# A helical minibinder against a Shewanella DUF1488 protein

The starting design was a 93-residue minibinder that laid its second and third helices against a DUF1488 domain-containing protein from Shewanella.

Target sequence: MNQSIIFTDIVEWDEALKQVYLIVQVQGVNVSCFIKPAIIEKLTSTTIKNGTEALVAFEQVRFDIEDLAEALIESESFDEHGHIYIE

Starting design: MSERELRALIARHLEELKEKRLPQMLAEARKAGLTLGELIAEIAAAYWEAAQEIYRELEALPPEERDEHAYQQVHRVLREHYKEVKAKAEALQ

A model of the two together, with the target as the first chain:
């Protein structure tokens, strides 16, 4: 089965939910991927104090987070709203 | 840019990373006593930086030569090569 997964350059900090989100195109449809700071902190061995630090740290480990997201997409692990959570 | 030219550009950056930067990073990590996690984070950053360098070269092309699929291919190839290096680093533990 053709699995078209394209990670976009749309990445932002959601201040209300204190998390990073990334837009991933799955078979041409935009899917929101939400990333908790805690997983980024674990991957970078750092502490994140604000959205600016979160986005900087995310960039450092972006490929690791994308790998996690791809595994979830391939296993169809979407929530009831069609979203993916990396935590 | 043609498919062949793109592959050559990617290969040049990957060769530099694999033949020069990675050996230096591994030697320095050993001397500094980095944990595996700390080393992997540095390798991940190096692969992302290499991808960004290639993106900048693509952005320097005339608009009529720019191709959105080229950016996606660079992204995919660099990520795939990083995954291979990460797996090898983890296997040596």
């Amino acid at each position: 089965m053709n699995q078209s997964i394209i990670f976009t350059d749309i990445v932002e900090w959601d201040e209300a939910l204190k998390q990073v989100y990334l837009i991933v195109q799955v078979q041409g449809v935009n899917v929101s991927c939400f990333i908790k700071p805690a997983i980024i902190e674990k991957l970078t061995s750092t502490t994140i104090k604000n959205g600016t630090e979160a986005l900087v740290a995310f960039e450092q480990v972006r490929f690791d987070i994308e790998d996690l997201a791809e595994a979830l997409i391939e296993s169809e692990s979407f929530d009831e709203h069609g979203h993916i959570y990396i935590e | 840019m043609s498919e062949r030219e793109l592959r050559a550009l990617i290969a040049r950056h990957l060769e530099e990373l694999k033949e020069k930067r990675l050996p230096q990073m591994l030697a320095e990590a050993r001397k500094a006593g980095l944990t595996l996690g700390e080393l992997i984070a540095e390798i991940a950053a190096a692969y992302w930086e290499a991808a960004q360098e290639i993106y900048r070269e693509l952005e320097a092309l005339p608009p009529e030569e720019r191709d959105e699929h080229a950016y996606q291919q660079v992204h995919r190839v660099l990520r795939e090569h990083y995954k291979e290096v990460k797996a090898k680093a983890e296997a040596l533990q």

All structures and outcomes here, including every judgment about binding, came from computation rather than experiment.

The binder's Tyr47, Trp48, His75, Leu78, Arg79 and Tyr82 surrounded Phe63, on a target helix. Its Arg79, Lys83 and Lys86 formed salt bridges with that helix's Asp64, Glu66, Asp67 and Glu70. At the edges, binder Ala45 rested on target Gln60, and binder Gln72 on Ile6 in a target strand.

Each trial altered the parent sequence, the best design up to that point. Substituted positions are always the binder's.

## The Phe63 helix and the scaffold facing it

Trial 1 put phenylalanine in place of Tyr47 and glutamate in place of Tyr82, and came out far behind in the prediction. Both tyrosines had packed against target Phe63, and Tyr82 had also hydrogen-bonded to target Asp64. The variant had no reliable pose. Trading a ring for a negative charge beside Asp64 was the likelier problem, though the substitutions were not separated.

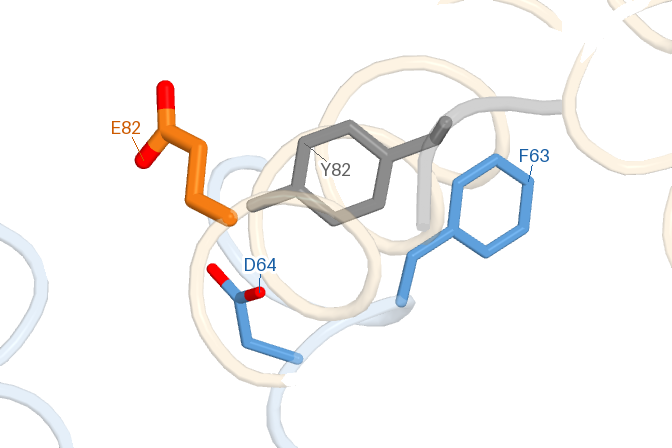
Glutamate in place of Tyr82 near target Phe63 and Asp64, overlaid on the parent's pose, with the old side chain gray, the new one orange and target residues blue. Dashes in these pictures mark polar contacts in a single prediction; the text follows the consensus of the predictions, so the two can differ.

With lysine in place of Ala27 in helix 1 and valine in place of His81 in helix 3, trial 2 also fell far behind. Neither original residue had steadily touched the target, so contacts did not explain why the predicted pose became uncertain.

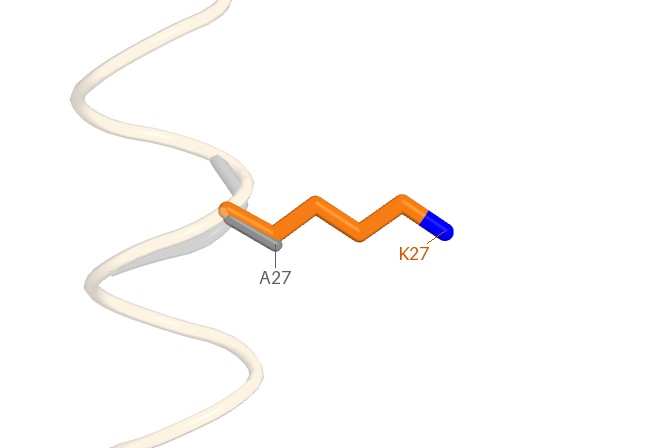
Lysine in place of Ala27, overlaid on the parent's pose, with no target residue close enough to draw.

Trial 3 combined arginine in place of Gln72, asparagine in place of His75 and proline in place of Lys83. The prediction put it far behind. These helix 3 residues had contacted the target's Ile6, its Phe63 and Glu66, and its Asp67, respectively. No dependable pose remained. Proline may have distorted the helix as well as removing a positive charge, but any of the three could have contributed.

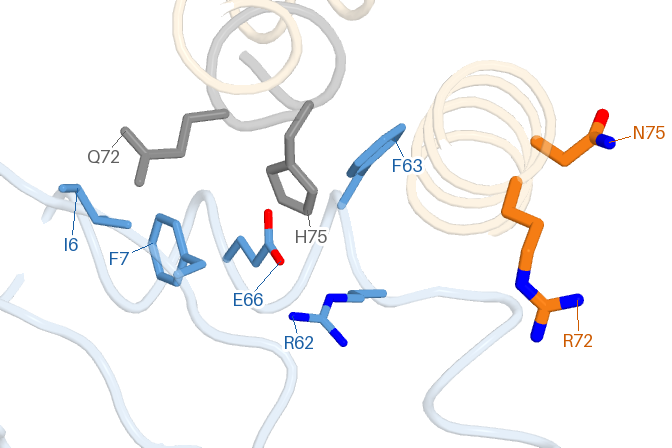
Asparagine in place of His75 and arginine in place of Gln72, overlaid on the parent's pose, with target Ile6, Phe7, Arg62, Phe63 and Glu66.

Glutamate in place of Ala51, lysine in place of Arg79 and arginine in place of Lys83 left trial 4 behind the parent, with an uncertain pose. Ala51 had grazed target Phe63, while Arg79 had packed on it and paired with target Glu66 and Glu70. Both helix 3 positions stayed positive, but lysine lacks arginine's broad, flat bonding group. The added acid near an acidic surface was another possible cause.

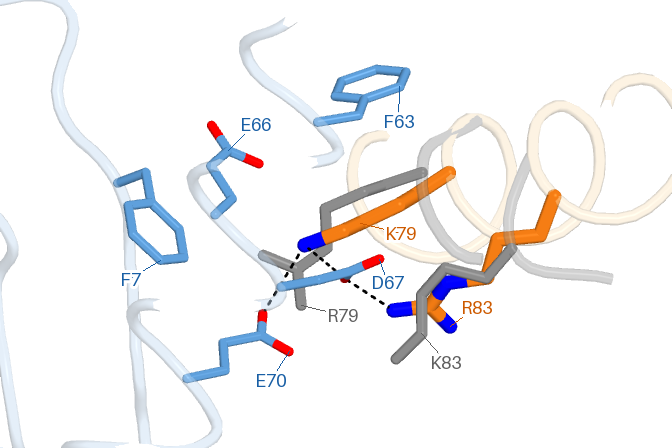
Lysine in place of Arg79 and arginine in place of Lys83, with target Phe7, Phe63, Glu66, Asp67 and Glu70.

Trial 5, with tyrosine in place of Ala44 and leucine in place of His75, finished far behind. Ala44, in helix 2, had lightly touched target Gln60 and Asp64, where a large ring might not fit. Leucine could not reproduce the hydrogen bond from His75 to target Glu66. No trustworthy pose emerged to distinguish these explanations.

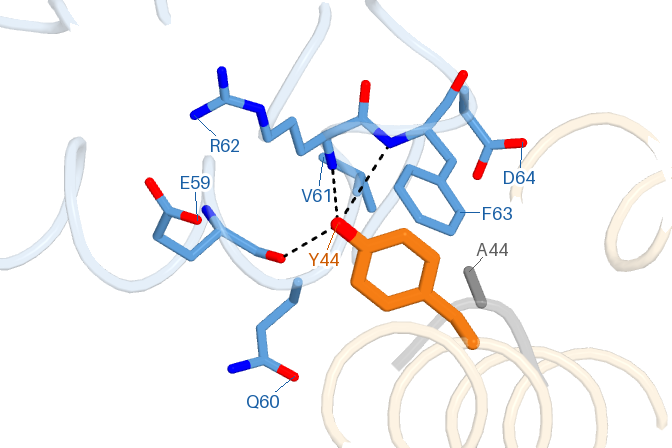
Tyrosine in place of Ala44, with target Glu59 through Asp64.

Trial 6 paired glutamate in place of Ala44 with lysine in place of Arg79 and came out behind, again without a settled pose. Glutamate would have sat near target Asp64, inviting repulsion. Lysine at 79 had now appeared in two setbacks, which suggested a preference for arginine without isolating it.

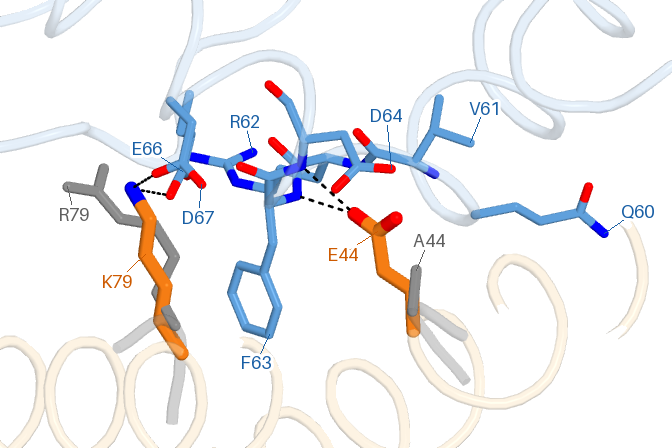
Lysine in place of Arg79 and glutamate in place of Ala44, with target Gln60 through Asp64, Glu66 and Asp67.

## Helix 2 and the edge near Lys42 and Gln60

Trial 7 placed glutamine in place of Gly37 and came out ahead in the prediction. Glycine had made no steady target contact, whereas glutamine hydrogen-bonded to the backbone of target Lys42. Its long, neutral side chain apparently extended the interface to a neighboring target helix. This single substitution was carried forward.

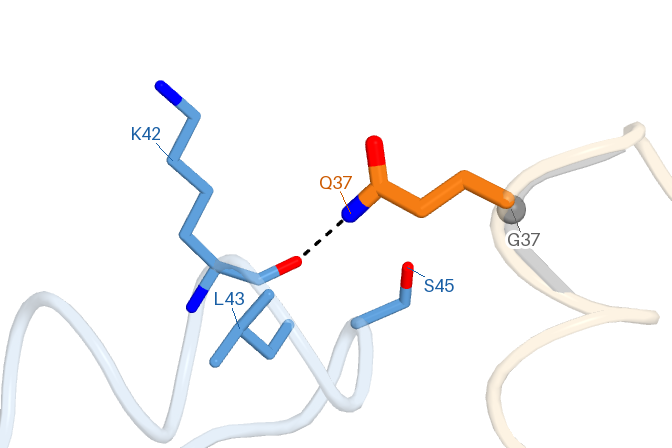
Glutamine in place of Gly37, with target Lys42, Leu43 and Ser45.

Glycine in place of Ala45 and valine in place of Ala50 moved trial 8 ahead, and both entered the parent sequence. Position 45 stopped packing on target Gln60 but kept its backbone-to-backbone hydrogen bond with it. Position 50 stayed out of steady contact, while binder Glu38 began packing on Ser45 in a target loop. Removing the methyl group may have let helix 2 settle closer, although valine could also have helped within the binder.

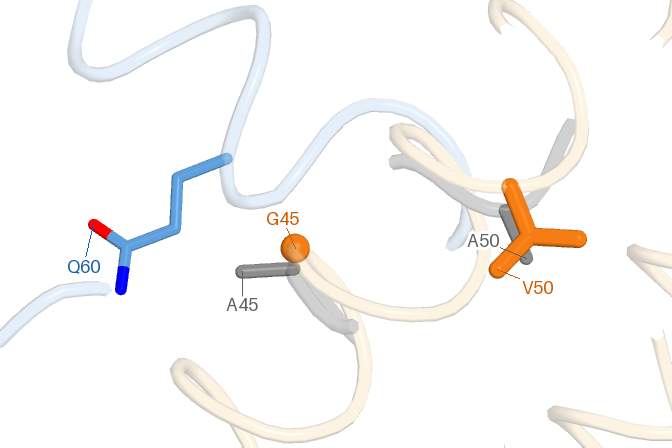
Glycine in place of Ala45 and valine in place of Ala50, with target Gln60.

In trial 9, glutamate in place of Ala41 came out behind. The backbone hydrogen bond to target Gln60 survived, and the longer side chain added packing on target Thr44 and Gln60. Binder His75 also reached target Phe7, but binder Glu38 lost target Ser45. The extra contacts did not pay off, perhaps because the larger, charged residue shifted the helix.

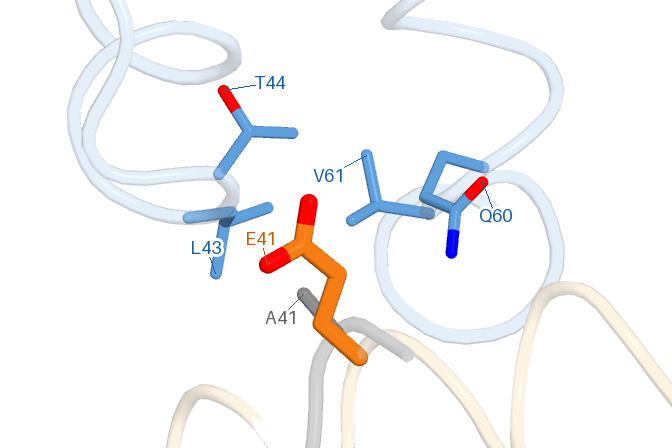
Glutamate in place of Ala41, with target Leu43, Thr44, Gln60 and Val61.

Trial 10 used threonine in place of Gln37 and valine in place of Ala44, and landed far behind with no reliable pose. Threonine was probably too short to reach the target Lys42 backbone. Ala44 had brushed target Gln60, Val61, Phe63 and Asp64, suggesting little room for branching. All three larger residues tried there had fared poorly, though always alongside another substitution.

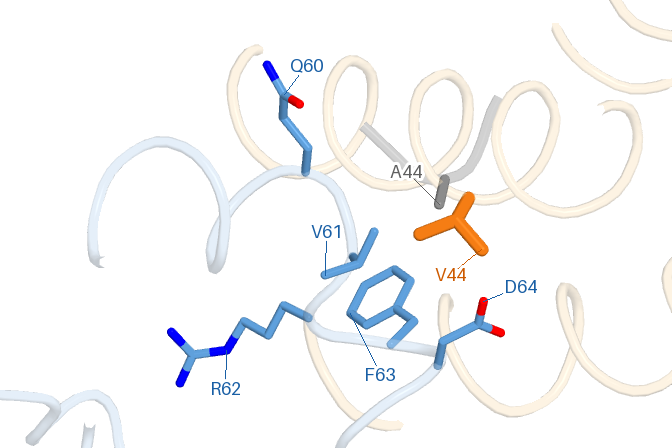
Valine in place of Ala44, with target Gln60 through Asp64.

## The interface center and the surrounding helices

Trial 11 introduced isoleucine in place of Met25 in helix 1 and glutamate in place of His81 in helix 3. It came out ahead, and both were kept. Neither position steadily contacted the target before or after, so any predicted benefit was presumably indirect, through the binder's own fold.

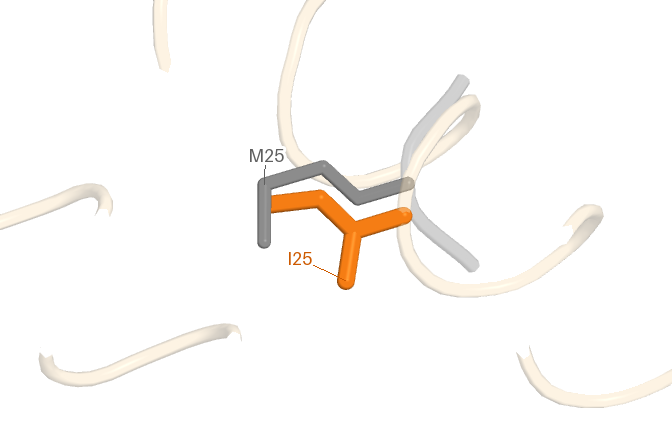
Isoleucine in place of Met25, with no target residue close enough to draw.

Isoleucine in place of Leu78 and methionine in place of Tyr82 sent trial 12 far behind, leaving the pose uncertain. Both original residues had packed on target Phe63. The replacements were hydrophobic but differently shaped, and methionine lacked the hydroxyl that suited target Asp64. Hydrophobicity alone appeared insufficient here.

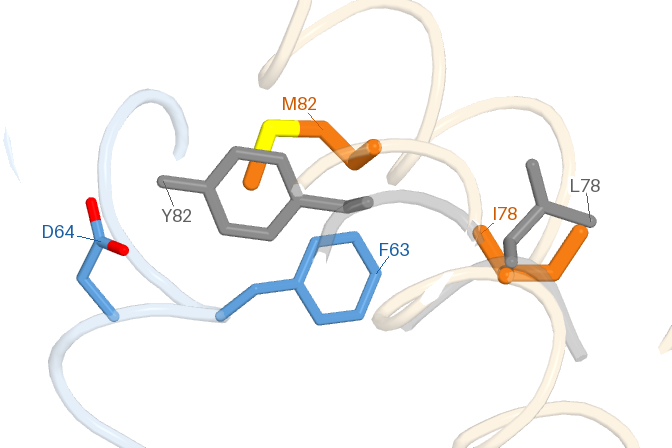
Methionine in place of Tyr82 and isoleucine in place of Leu78, with target Phe63 and Asp64.

Trial 13 carried glutamate in place of Gln37, phenylalanine in place of Tyr47 and glycine in place of Trp48. It trailed far behind in the prediction. Phe47 still packed on target Phe63, but Glu37 only grazed target Lys42. Glycine left little of tryptophan's broad contact with target Glu59, Arg62 and Phe63. Binder Ala41 and Tyr82 lost their hydrogen bonds to the target, and new contacts, including binder Ala51 on Phe63, did not compensate.

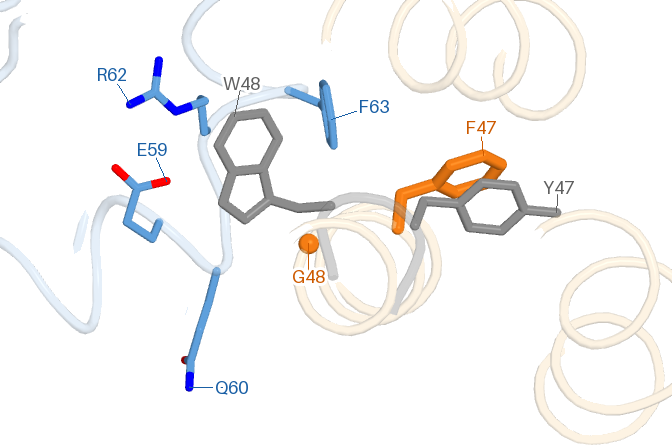
Glycine in place of Trp48 and phenylalanine in place of Tyr47, with target Glu59, Gln60, Arg62 and Phe63.

Trial 14 brought together phenylalanine in place of Ala41, lysine in place of Leu78 and tyrosine in place of Arg79, and came out far behind. It added bulk near target Gln60, put a charge where leucine had packed on target Phe63, and removed the charge that had paired with target Glu66, Asp67 and Glu70. Any of these might have accounted for the lack of a dependable pose.

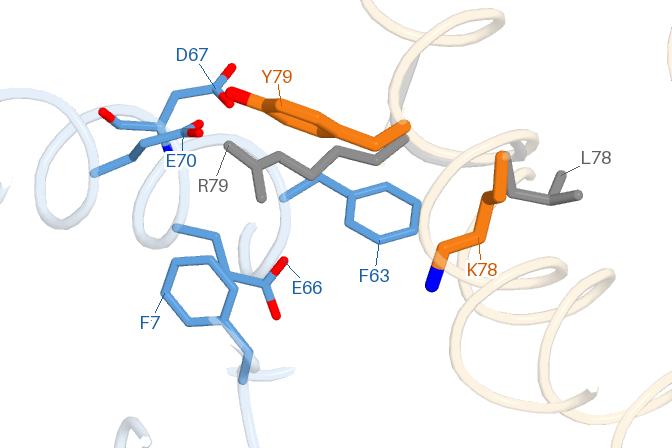
Tyrosine in place of Arg79 and lysine in place of Leu78, overlaid on the parent's pose, with target Phe7, Phe63, Glu66, Asp67 and Glu70.

With leucine in place of His13 and glycine in place of Trp48, trial 15 dropped far behind. Position 13, in helix 1, had no steady target contact in either form, while Gly48 merely brushed target Phe63. Binder Gln37, Glu38 and Ala41 lost their contacts even as helix 3 gained some. Losing the tryptophan ring probably unseated helix 2.

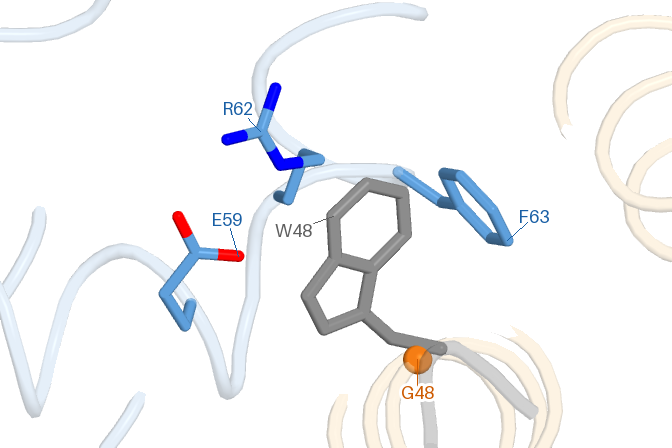
Glycine in place of Trp48, with target Glu59, Arg62 and Phe63.

Trial 16 put arginine in place of Glu15 in helix 1, with glutamine in place of Arg76 and valine in place of Ala89 in helix 3. The prediction placed it ahead, and all three were carried forward. None of these positions steadily touched the target, old or new. However, binder Gln37 gained packing on target Leu43, and binder Lys83 gained a salt bridge with target Glu70. A subtle repositioning was plausible, but no single substitution could be credited.

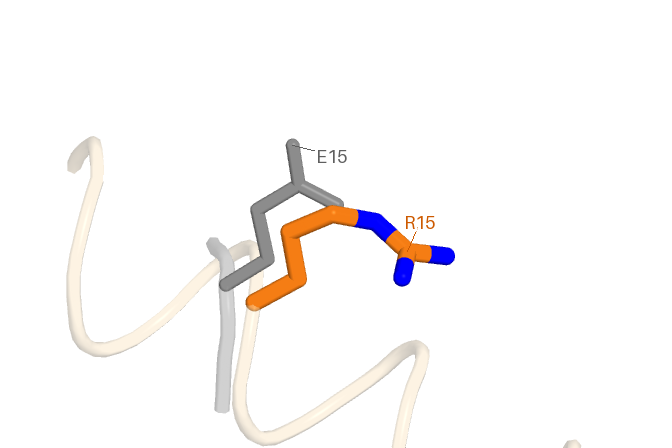
Arginine in place of Glu15, with no target residue close enough to draw.

Tyrosine in place of Gln37 and glutamine in place of Trp48 left trial 17 far behind. Tyr37 lost hold of target Lys42 and Leu43. Gln48 still packed on target Phe63, but no longer on Glu59 or Arg62. The backbone hydrogen bonds to target Gln60 also disappeared, as did packing on target Ile6. Like glycine, glutamine seemed unable to stand in for the large ring, though the change at 37 may have shared the blame.

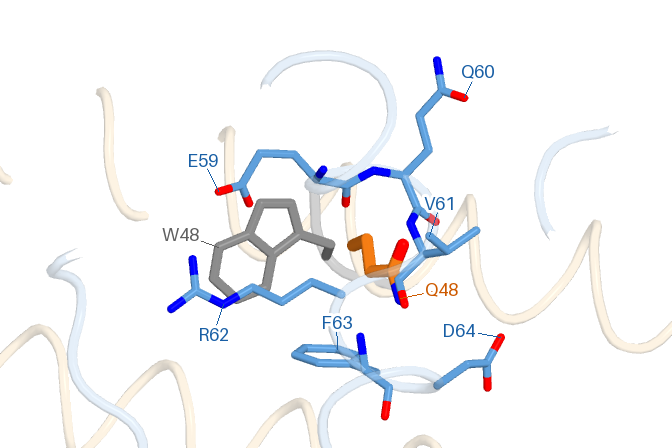
Glutamine in place of Trp48, with target Glu59 through Asp64.

## The complex as a whole

The best design came from trial 16. It stood far ahead of the start in the prediction, with a confidently modelled interface. It carried Arg15, Ile25, Gln37, Gly45, Val50, Gln76, Glu81 and Val89.

Final design: MSERELRALIARHLRELKEKRLPQILAEARKAGLTLQELIAEIAGAYWEVAQEIYRELEALPPEERDEHAYQQVHQVLREEYKEVKAKVEALQ

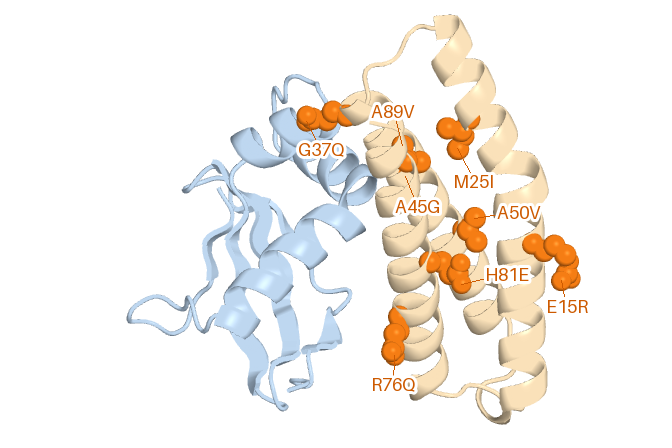
The final complex, with the target pale blue, the binder pale orange and side chains that differ from the start as orange spheres.

## What the predictions favored

The predictions favored enclosing target Phe63 with large, well-fitted side chains: binder Trp48, Tyr47, His75, Leu78 and Tyr82. His75 and Tyr82 also supplied hydrogen bonds to target Glu66 and Asp64. The target's acidic stretch from Asp64 to Glu70 suited positive partners, namely binder Arg79, Lys83 and Lys86. These preferences were inferred from the contacts and from combined substitutions.

Along helix 2, the predictions favored small residues at binder positions 41, 44 and 45, near target Gln60, and glutamine at 37 to reach the target Lys42 backbone. Glutamine at 37 and alanine over glutamate at 41 were the only preferences tested singly.

The patterns to avoid were shrinking Trp48, replacing Arg79 or Tyr82, crowding the Gln60 edge, adding acids near the target's own, and putting proline in helix 3. Positions outside the interface were worth exploring, but their predicted effects ran in both directions.